A tyrosine on a β-strand, flanked by another tyrosine and a few leucines, gives this site on a Mammaliicoccus phage tail protein its character: a greasy patch bordered by charged residues. Facing it is a helical minibinder of 89 residues. The structures and binding effects here are all model predictions, so experiments could tell a different story.

Target: MLQRAIKKILQDRIPDLEWTVDYRTAQSEFGVVYYEGGYPPDRSDMKSHLMNYQVEIRSQSFDKAANRAFDTYKAIHGIENRIMEVPILEDGRLIRTDKHFIQYIYAESPPIRVGVENDIMTYTINFLALILPYCE

Starting binder: HHHHHDDRQTLFMEFLAHLIVRIVDRHFGPEVAAEIRAELEAARDRGLDIDELARIVDRFVDEHPDHPRINDFLRPFMEGARRKLDRHQ

Backbone model:
């Protein structure tokens, strides 16, 4: 479950948004990383996981929303061969940090402009991640 | 002939196949996605390469004239994937 690791990358690269995982805030300036689900393993002899993530970017500044959506895309799309530390939280408390080997994270497309609601522009970016077992 | 290269390319081709299925599912629904998934899984079992992937995508586009926008989503994706493989081979 990489959403917290993806959030950490984005928070470090895009610190002028409020970043959350799996929920929106009431703020007009935020980014959120959603876990959208996974696929079953394709082969019984592979211990890989395919996981879908979506990032949502919102801002009352339409230019900022677009720019931060593309910054998100550039920060994540094409990540390959990386060990990521994933914080495991329960009720906001850090329980442990797991390591995962990330073979690929690719965007399905460049950012999608969702539209404007209550003067807030929204963009989304959808990613697929291939996660392999980390053995050392 | 390193096993690392063969394994790495196999994993990448499998990943691209899943990404295509995800794109089709998102924009055209699970029934249409299941059709291309079946073709990609069969090709993967035989050893999928980028040329075979492109042929499957092209045929799938031709077989779905009621979904003309499939080509709009998949063609740029395939062009990008081919460029990526050419740079890293």
């Amino acid at each position: 479950m990489l959403q917290r690791a993806i959030k950490k990358i984005l928070q470090d690269r895009i610190p002028d948004l409020e970043w959350t995982v799996d929920y929106r805030t009431a703020q007009s300036e935020f980014g959120v990383v959603y876990y959208e689900g996974g696929y079953p393993p394709d082969r019984s002899d592979m211990k890989s996981h395919l996981m879908n993530y979506q990032v949502e970017i919102r801002s009352q500044s339409f230019d900022k929303a677009a720019n931060r959506a593309f910054d998100t895309y550039k920060a994540i799309h094409g990540i390959e061969n990386r060990i990521m530390e994933v914080p495991i939280l329960e009720d906001g408390r850090l329980i442990r940090t797991d390591k995962h080997f990330i073979q690929y994270i690719y965007a399905e497309s460049p950012p999608i402009r969702v539209g404007v609601e209550n003067d807030i522009m929204t963009y989304t970016i959808n990613f697929l991640a291939l996660i392999l077992p980390y053995c050392e | 002939h390193h096993h690392h290269h063969d394994d790495r390319q196999t994993l990448f081709m499998e990943f691209l196949a899943h990404l295509i299925v995800r794109i089709v599912d998102r924009h055209f629904g699970p029934e249409v996605a299941a059709e291309i998934r079946a073709e990609l899984e069969a090709a993967r079992d035989r050893g999928l390469d980028i040329d075979e992937l492109a042929r499957i995508v092209d045929r799938f586009v031709d077989e779905h004239p009621d979904h003309p926008r499939i080509n709009d989503f998949l063609r740029p994706f395939m062009e990008g994937a081919r460029r990526k493989l050419d740079r890293h081979q």

Each mutant is built from the best design so far, the template, and compared with it. At the start, the binder's first helix lays F12, F15 and L19 across the patch around that tyrosine, target Y106.

Is the D66E mutant expected to hold onto the target as well as before?

Prediction: Yes, about as well, so the template stays. This loop position makes no lasting target contact with either acidic side chain.

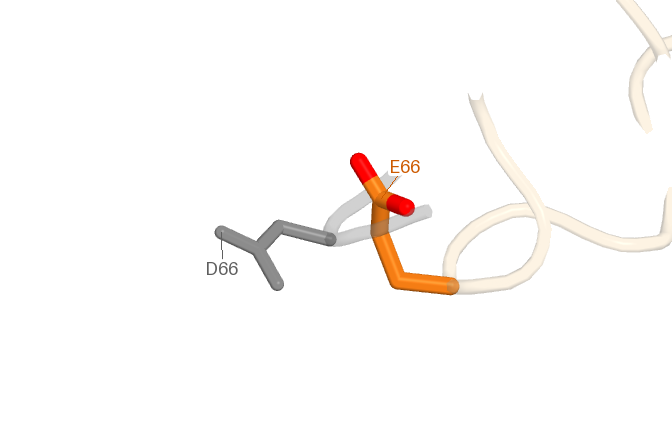
D66E, with no target residue near enough to draw; close-ups show old side chains in gray, new ones in orange and target residues in blue. Throughout, dashed lines are the polar contacts of just the one model drawn; the description keeps to bonds found in a majority of the models.

Would F12Y make a stronger or weaker binder?

Prediction: Neither, and the template stays. Tyrosine still rests against target Y104 but gives up Y106, while binder I23 picks up target E108.

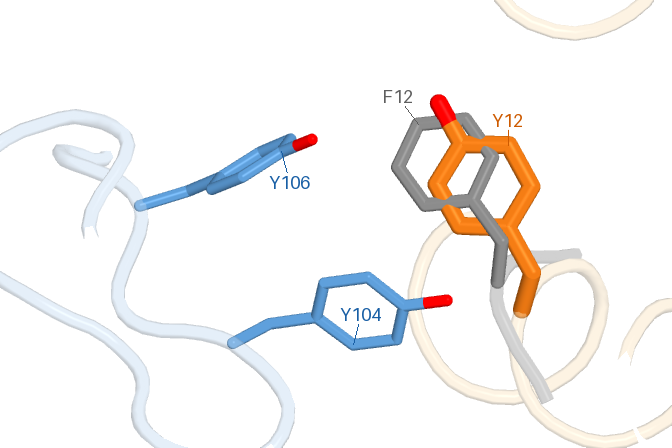
F12Y beside target Y104 and Y106.

Does the mutant with R26E, R44K and K84G outperform the template?

Prediction: No, it underperforms. Binder R26, R44 and K84 form salt bridges to target E108, D42 and E80, respectively. Reversing one charge and deleting another plausibly suits this acidic border poorly, but the mutant cannot be placed reliably, and no single replacement can be blamed.

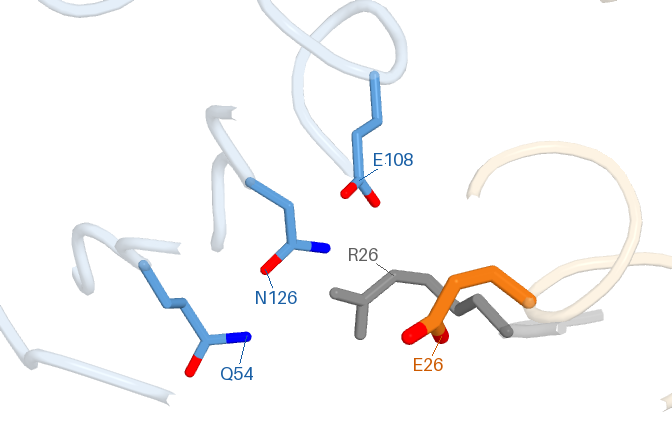
R26E with target Q54, E108 and N126.

What is the expected outcome of F12V, R37I and K84H?

Prediction: Likely comparable to the template, which stays. V12 lies against target Q103 and Y104 instead of Y104 and Y106. H84 trades the salt bridge to target E80 for hydrogen bonds to E80 and Y104, while binder position 37 remains outside the interface.

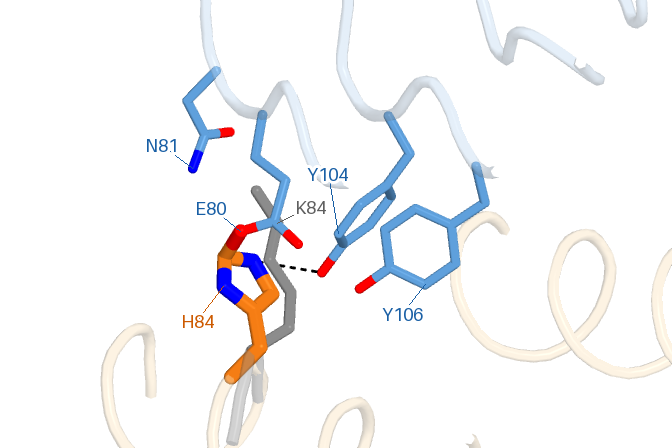
K84H with target E80, N81, Y104 and Y106, the old binder overlaid on the new pose.

Do F15Y, L19I and R26K together hurt binding?

Prediction: Yes, binding suffers badly, and no dependable pose emerges. In the template, F15 nestles among the target's leucines and tyrosines, L19 meets target Y106, E108 and L128, and R26 pairs with target E108. Each replacement looks conservative, and their effects cannot be separated here.

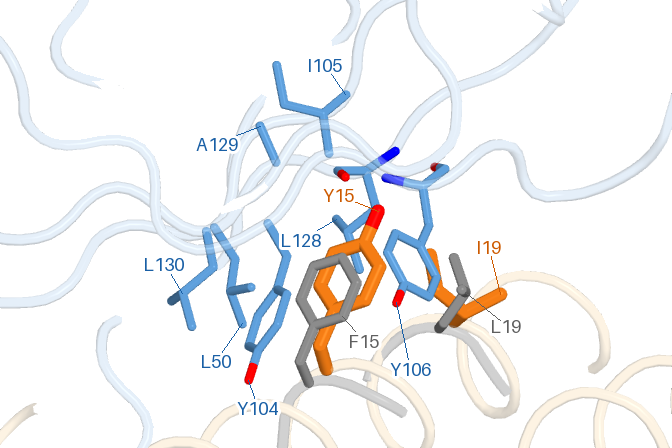
F15Y and L19I overlaid on the earlier pose, near target L50, Y104, Y106, L128 and L130.

Verdict on R22A?

Prediction: Beneficial, and it becomes the template. In helix 1, arginine lies against target Y39 and N52 and forms a salt bridge with E108, whereas alanine only grazes Y39 and E108. Binder I23 gains contact with E108. Perhaps a small, helix-favoring residue fits here more comfortably, outweighing the lost salt bridge.

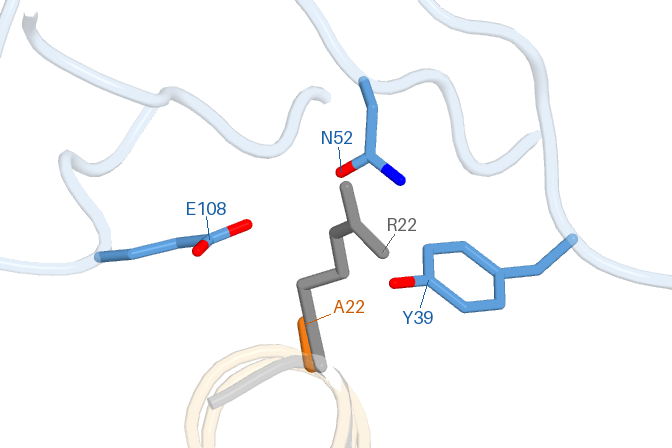
R22A with target Y39, N52 and E108.

With L11V, F73Y and F77L, does the binder still hold on as well?

Prediction: Yes, even better, and all three carry forward. L11 rests on target Q103 and L130, which valine merely brushes. Binder positions 73 and 77, in helix 4, have no persistent target contact before or after. The contacts do not explain the gain.

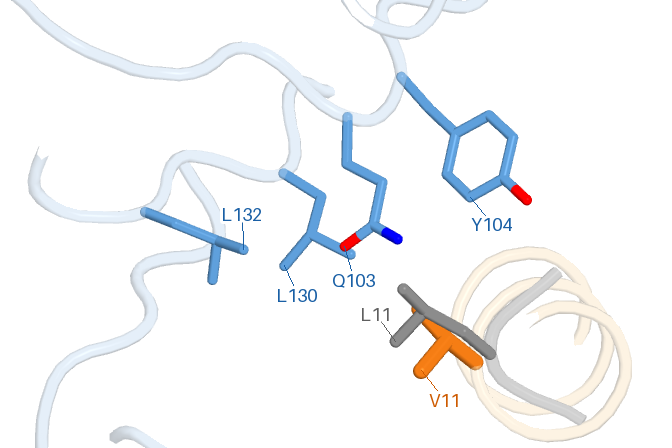
L11V with target Q103, Y104, L130 and L132.

Would H27Y, R69Q and R87A make the binder stronger or weaker?

Prediction: Stronger, giving a new template. H27, in helix 1, only skims target I112, while the larger tyrosine settles against it and hydrogen-bonds to target N126. The other replacements make no steady target contact, which points toward Y27 without isolating it.

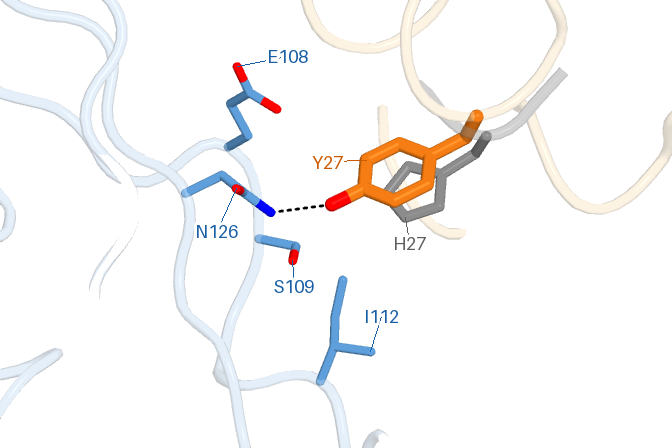
H27Y with target E108, S109, I112 and N126.

Does F15L outperform the template?

Prediction: No, it falls far short. F15 contacts target L50, Y104, Y106, L128 and L130, and with leucine the binder has no convincing placement. Being hydrophobic is apparently not enough, and the phenyl ring's shape probably matters.

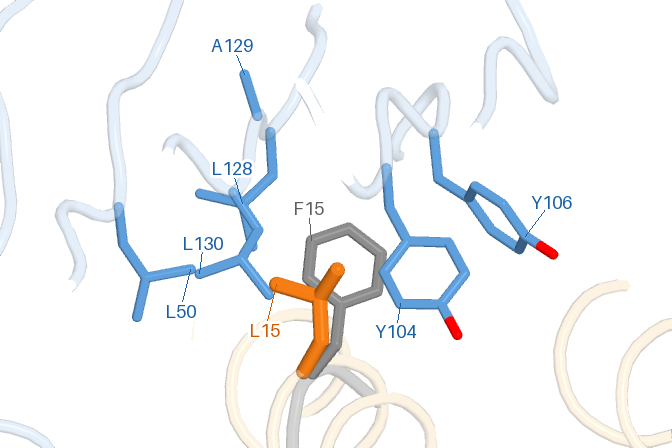
F15L overlaid on the earlier pose, among target L50, Y104, Y106, L128 and L130.

What should we expect from I23R?

Prediction: Likely severely impaired. I23, in helix 1, leans on target E108, so arginine might seem a natural partner, yet the mutant finds no reliable pose. The spot may need a compact nonpolar side chain more than an opposite charge.

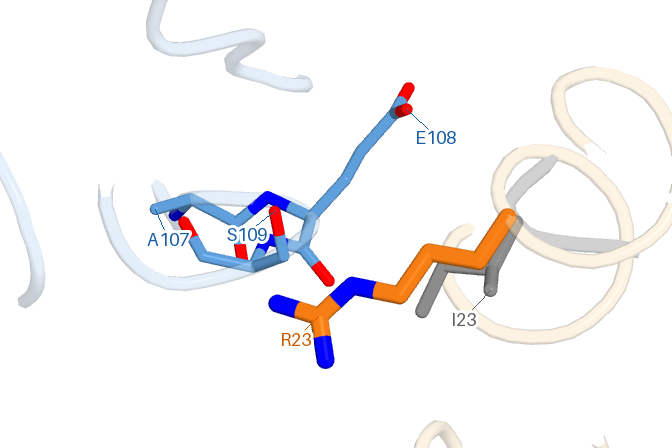
I23R overlaid on the earlier pose, beside target A107, E108 and S109.

Does H64N hurt binding?

Prediction: No, it actually helps, and joins the template. Neither loop residue holds a target contact. Elsewhere, binder Y27 gains target S109, and binder Y73 meets the target's own Y73 and hydrogen-bonds to the backbone of target A107. The benefit may be indirect, through the seating of helix 4.

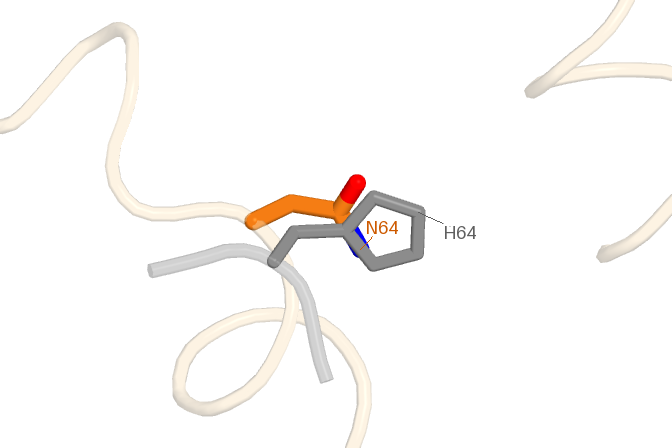
H64N, the old binder overlaid on the new pose, with no target residue near enough to draw.

Verdict on Y73A in the binder?

Prediction: Strongly detrimental. The tyrosine spreads over target Y73 and the stretch from A107 to P110, while alanine hardly reaches E108 and S109. The backbone hydrogen bond disappears, and binder Y27 loses target S109, suggesting that the large ring steadies this whole edge.

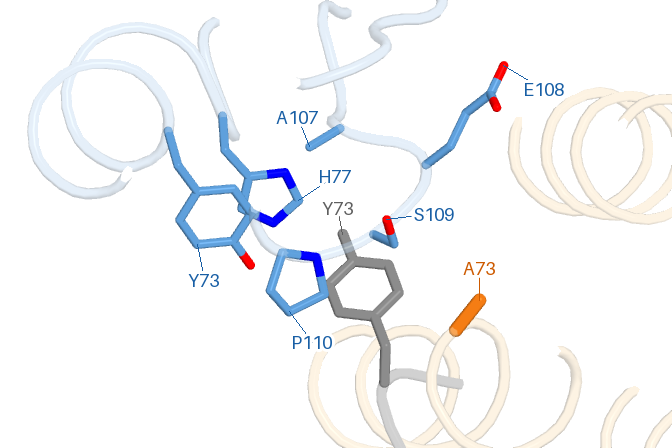
Binder Y73A with target Y73, H77 and A107 through P110.

Does the R26H mutant hold on as well as the template?

Prediction: No, far less well. Arginine now forms salt bridges with target E36 and E108, hydrogen-bonds to N52 and lies against N126. Histidine contacts only target I112, and is probably too short and too weakly charged to substitute.

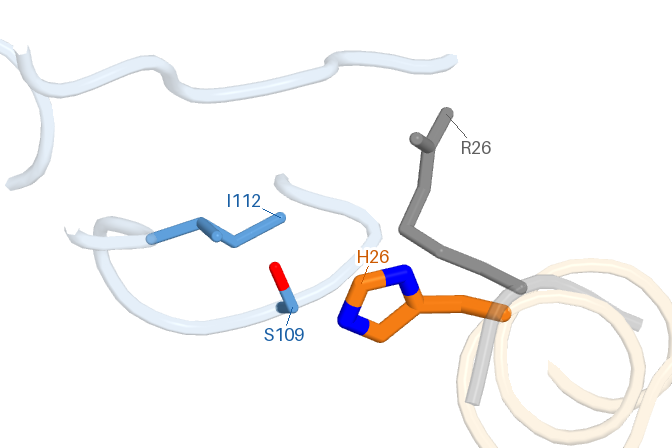
R26H with target S109 and I112, the old binder overlaid on the new pose.

Would V11L give a stronger or weaker binder?

Prediction: Neither, so valine stays. Leucine restores firmer contact with target Q103 and L130 to no evident benefit. This suggests that L11V contributed little to the earlier gain alongside F73Y and F77L.

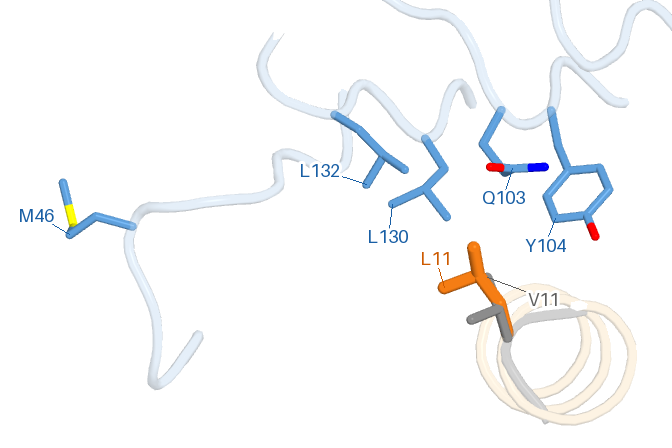
V11L with target M46, Q103, Y104, L130 and L132.

Does the mutant with L19K, Q69R and Y73Q outperform the template?

Prediction: No, it does far worse, with no trustworthy pose. L19K puts a charge where leucine meets target Y106 and L128. Q69R replaces a glutamine that now hydrogen-bonds to the backbone of target P111, and Y73Q removes the ring lying along target A107 to P110. Any of these could contribute.

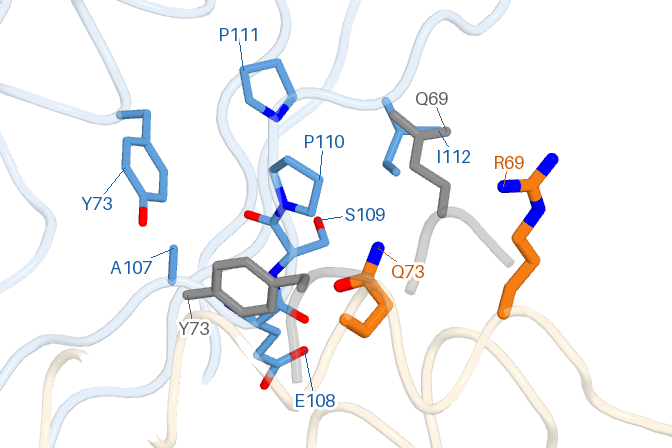
Binder Y73Q and Q69R overlaid on the earlier pose, with target Y73 and A107 through I112.

What is the expected outcome of F15Y alone?

Prediction: Likely greatly impaired. One added hydroxyl leaves the binder without a credible pose, presumably because the pocket lined by target L50, L128 and L130 cannot accommodate its bulk or polarity. This replacement could account for the earlier loss with L19I and R26K, though it does not clear them.

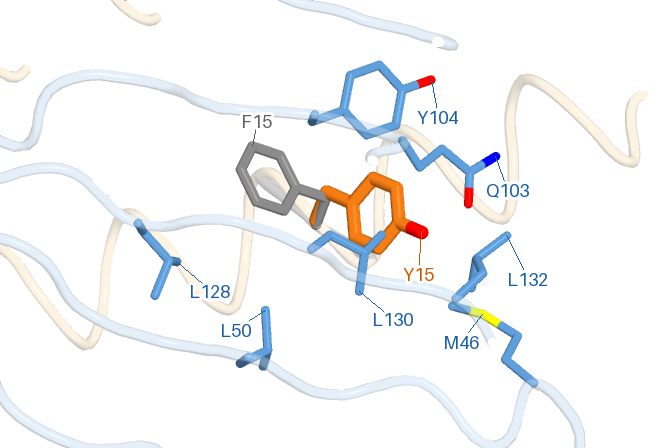
F15Y overlaid on the earlier pose, near target L50, Y104, L128 and L130.

Does E14L hurt binding?

Prediction: No, it helps, and is kept. E14, in helix 1, has no stable target contact in the template, and leucine only brushes target D42 and S44. Binder D45 gains a salt bridge to target R43, although binder R44 also ends up near that like charge. Removing an acid near target D42 may let this loop sit more favorably.

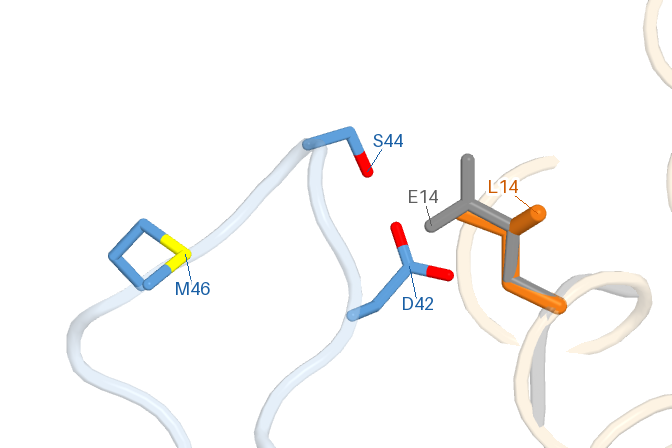
E14L with target D42, S44 and M46.

That mutant is the best design overall, predicted to be far better than the start. It carries L11V, E14L, R22A, H27Y, H64N, R69Q, F73Y, F77L and R87A.

Final binder: HHHHHDDRQTVFMLFLAHLIVAIVDRYFGPEVAAEIRAELEAARDRGLDIDELARIVDRFVDENPDHPQINDYLRPLMEGARRKLDAHQ

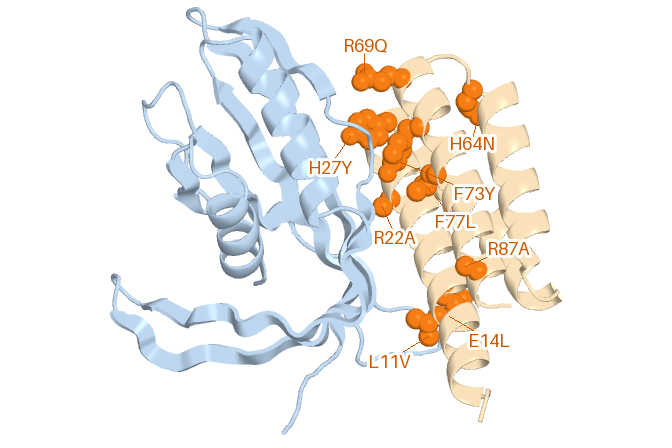
The final complex, with the target in pale blue, the binder in pale orange and side chains that differ from the start as orange spheres.

The predictions favor a nonpolar center built on binder F15, with F12, L19 and L77 around target Y106 and a compact I23 against target E108. At the edge, they favor tyrosine at binder position 73, for its ring and its hydrogen bond to the target backbone, and probably at 27 too. The target's acidic border suits a long, positive side chain at binder position 26. Binder R44 and K84 add salt bridges whose individual value is less clear.

They also favor a small residue at binder position 22, leucine over glutamate at 14 and asparagine at 64, while 11, 12 and 66 tolerate modest changes. They argue against shrinking F15 or giving it a hydroxyl, putting arginine at 23, giving up the charge and reach of R26, or stripping the ring from binder Y73.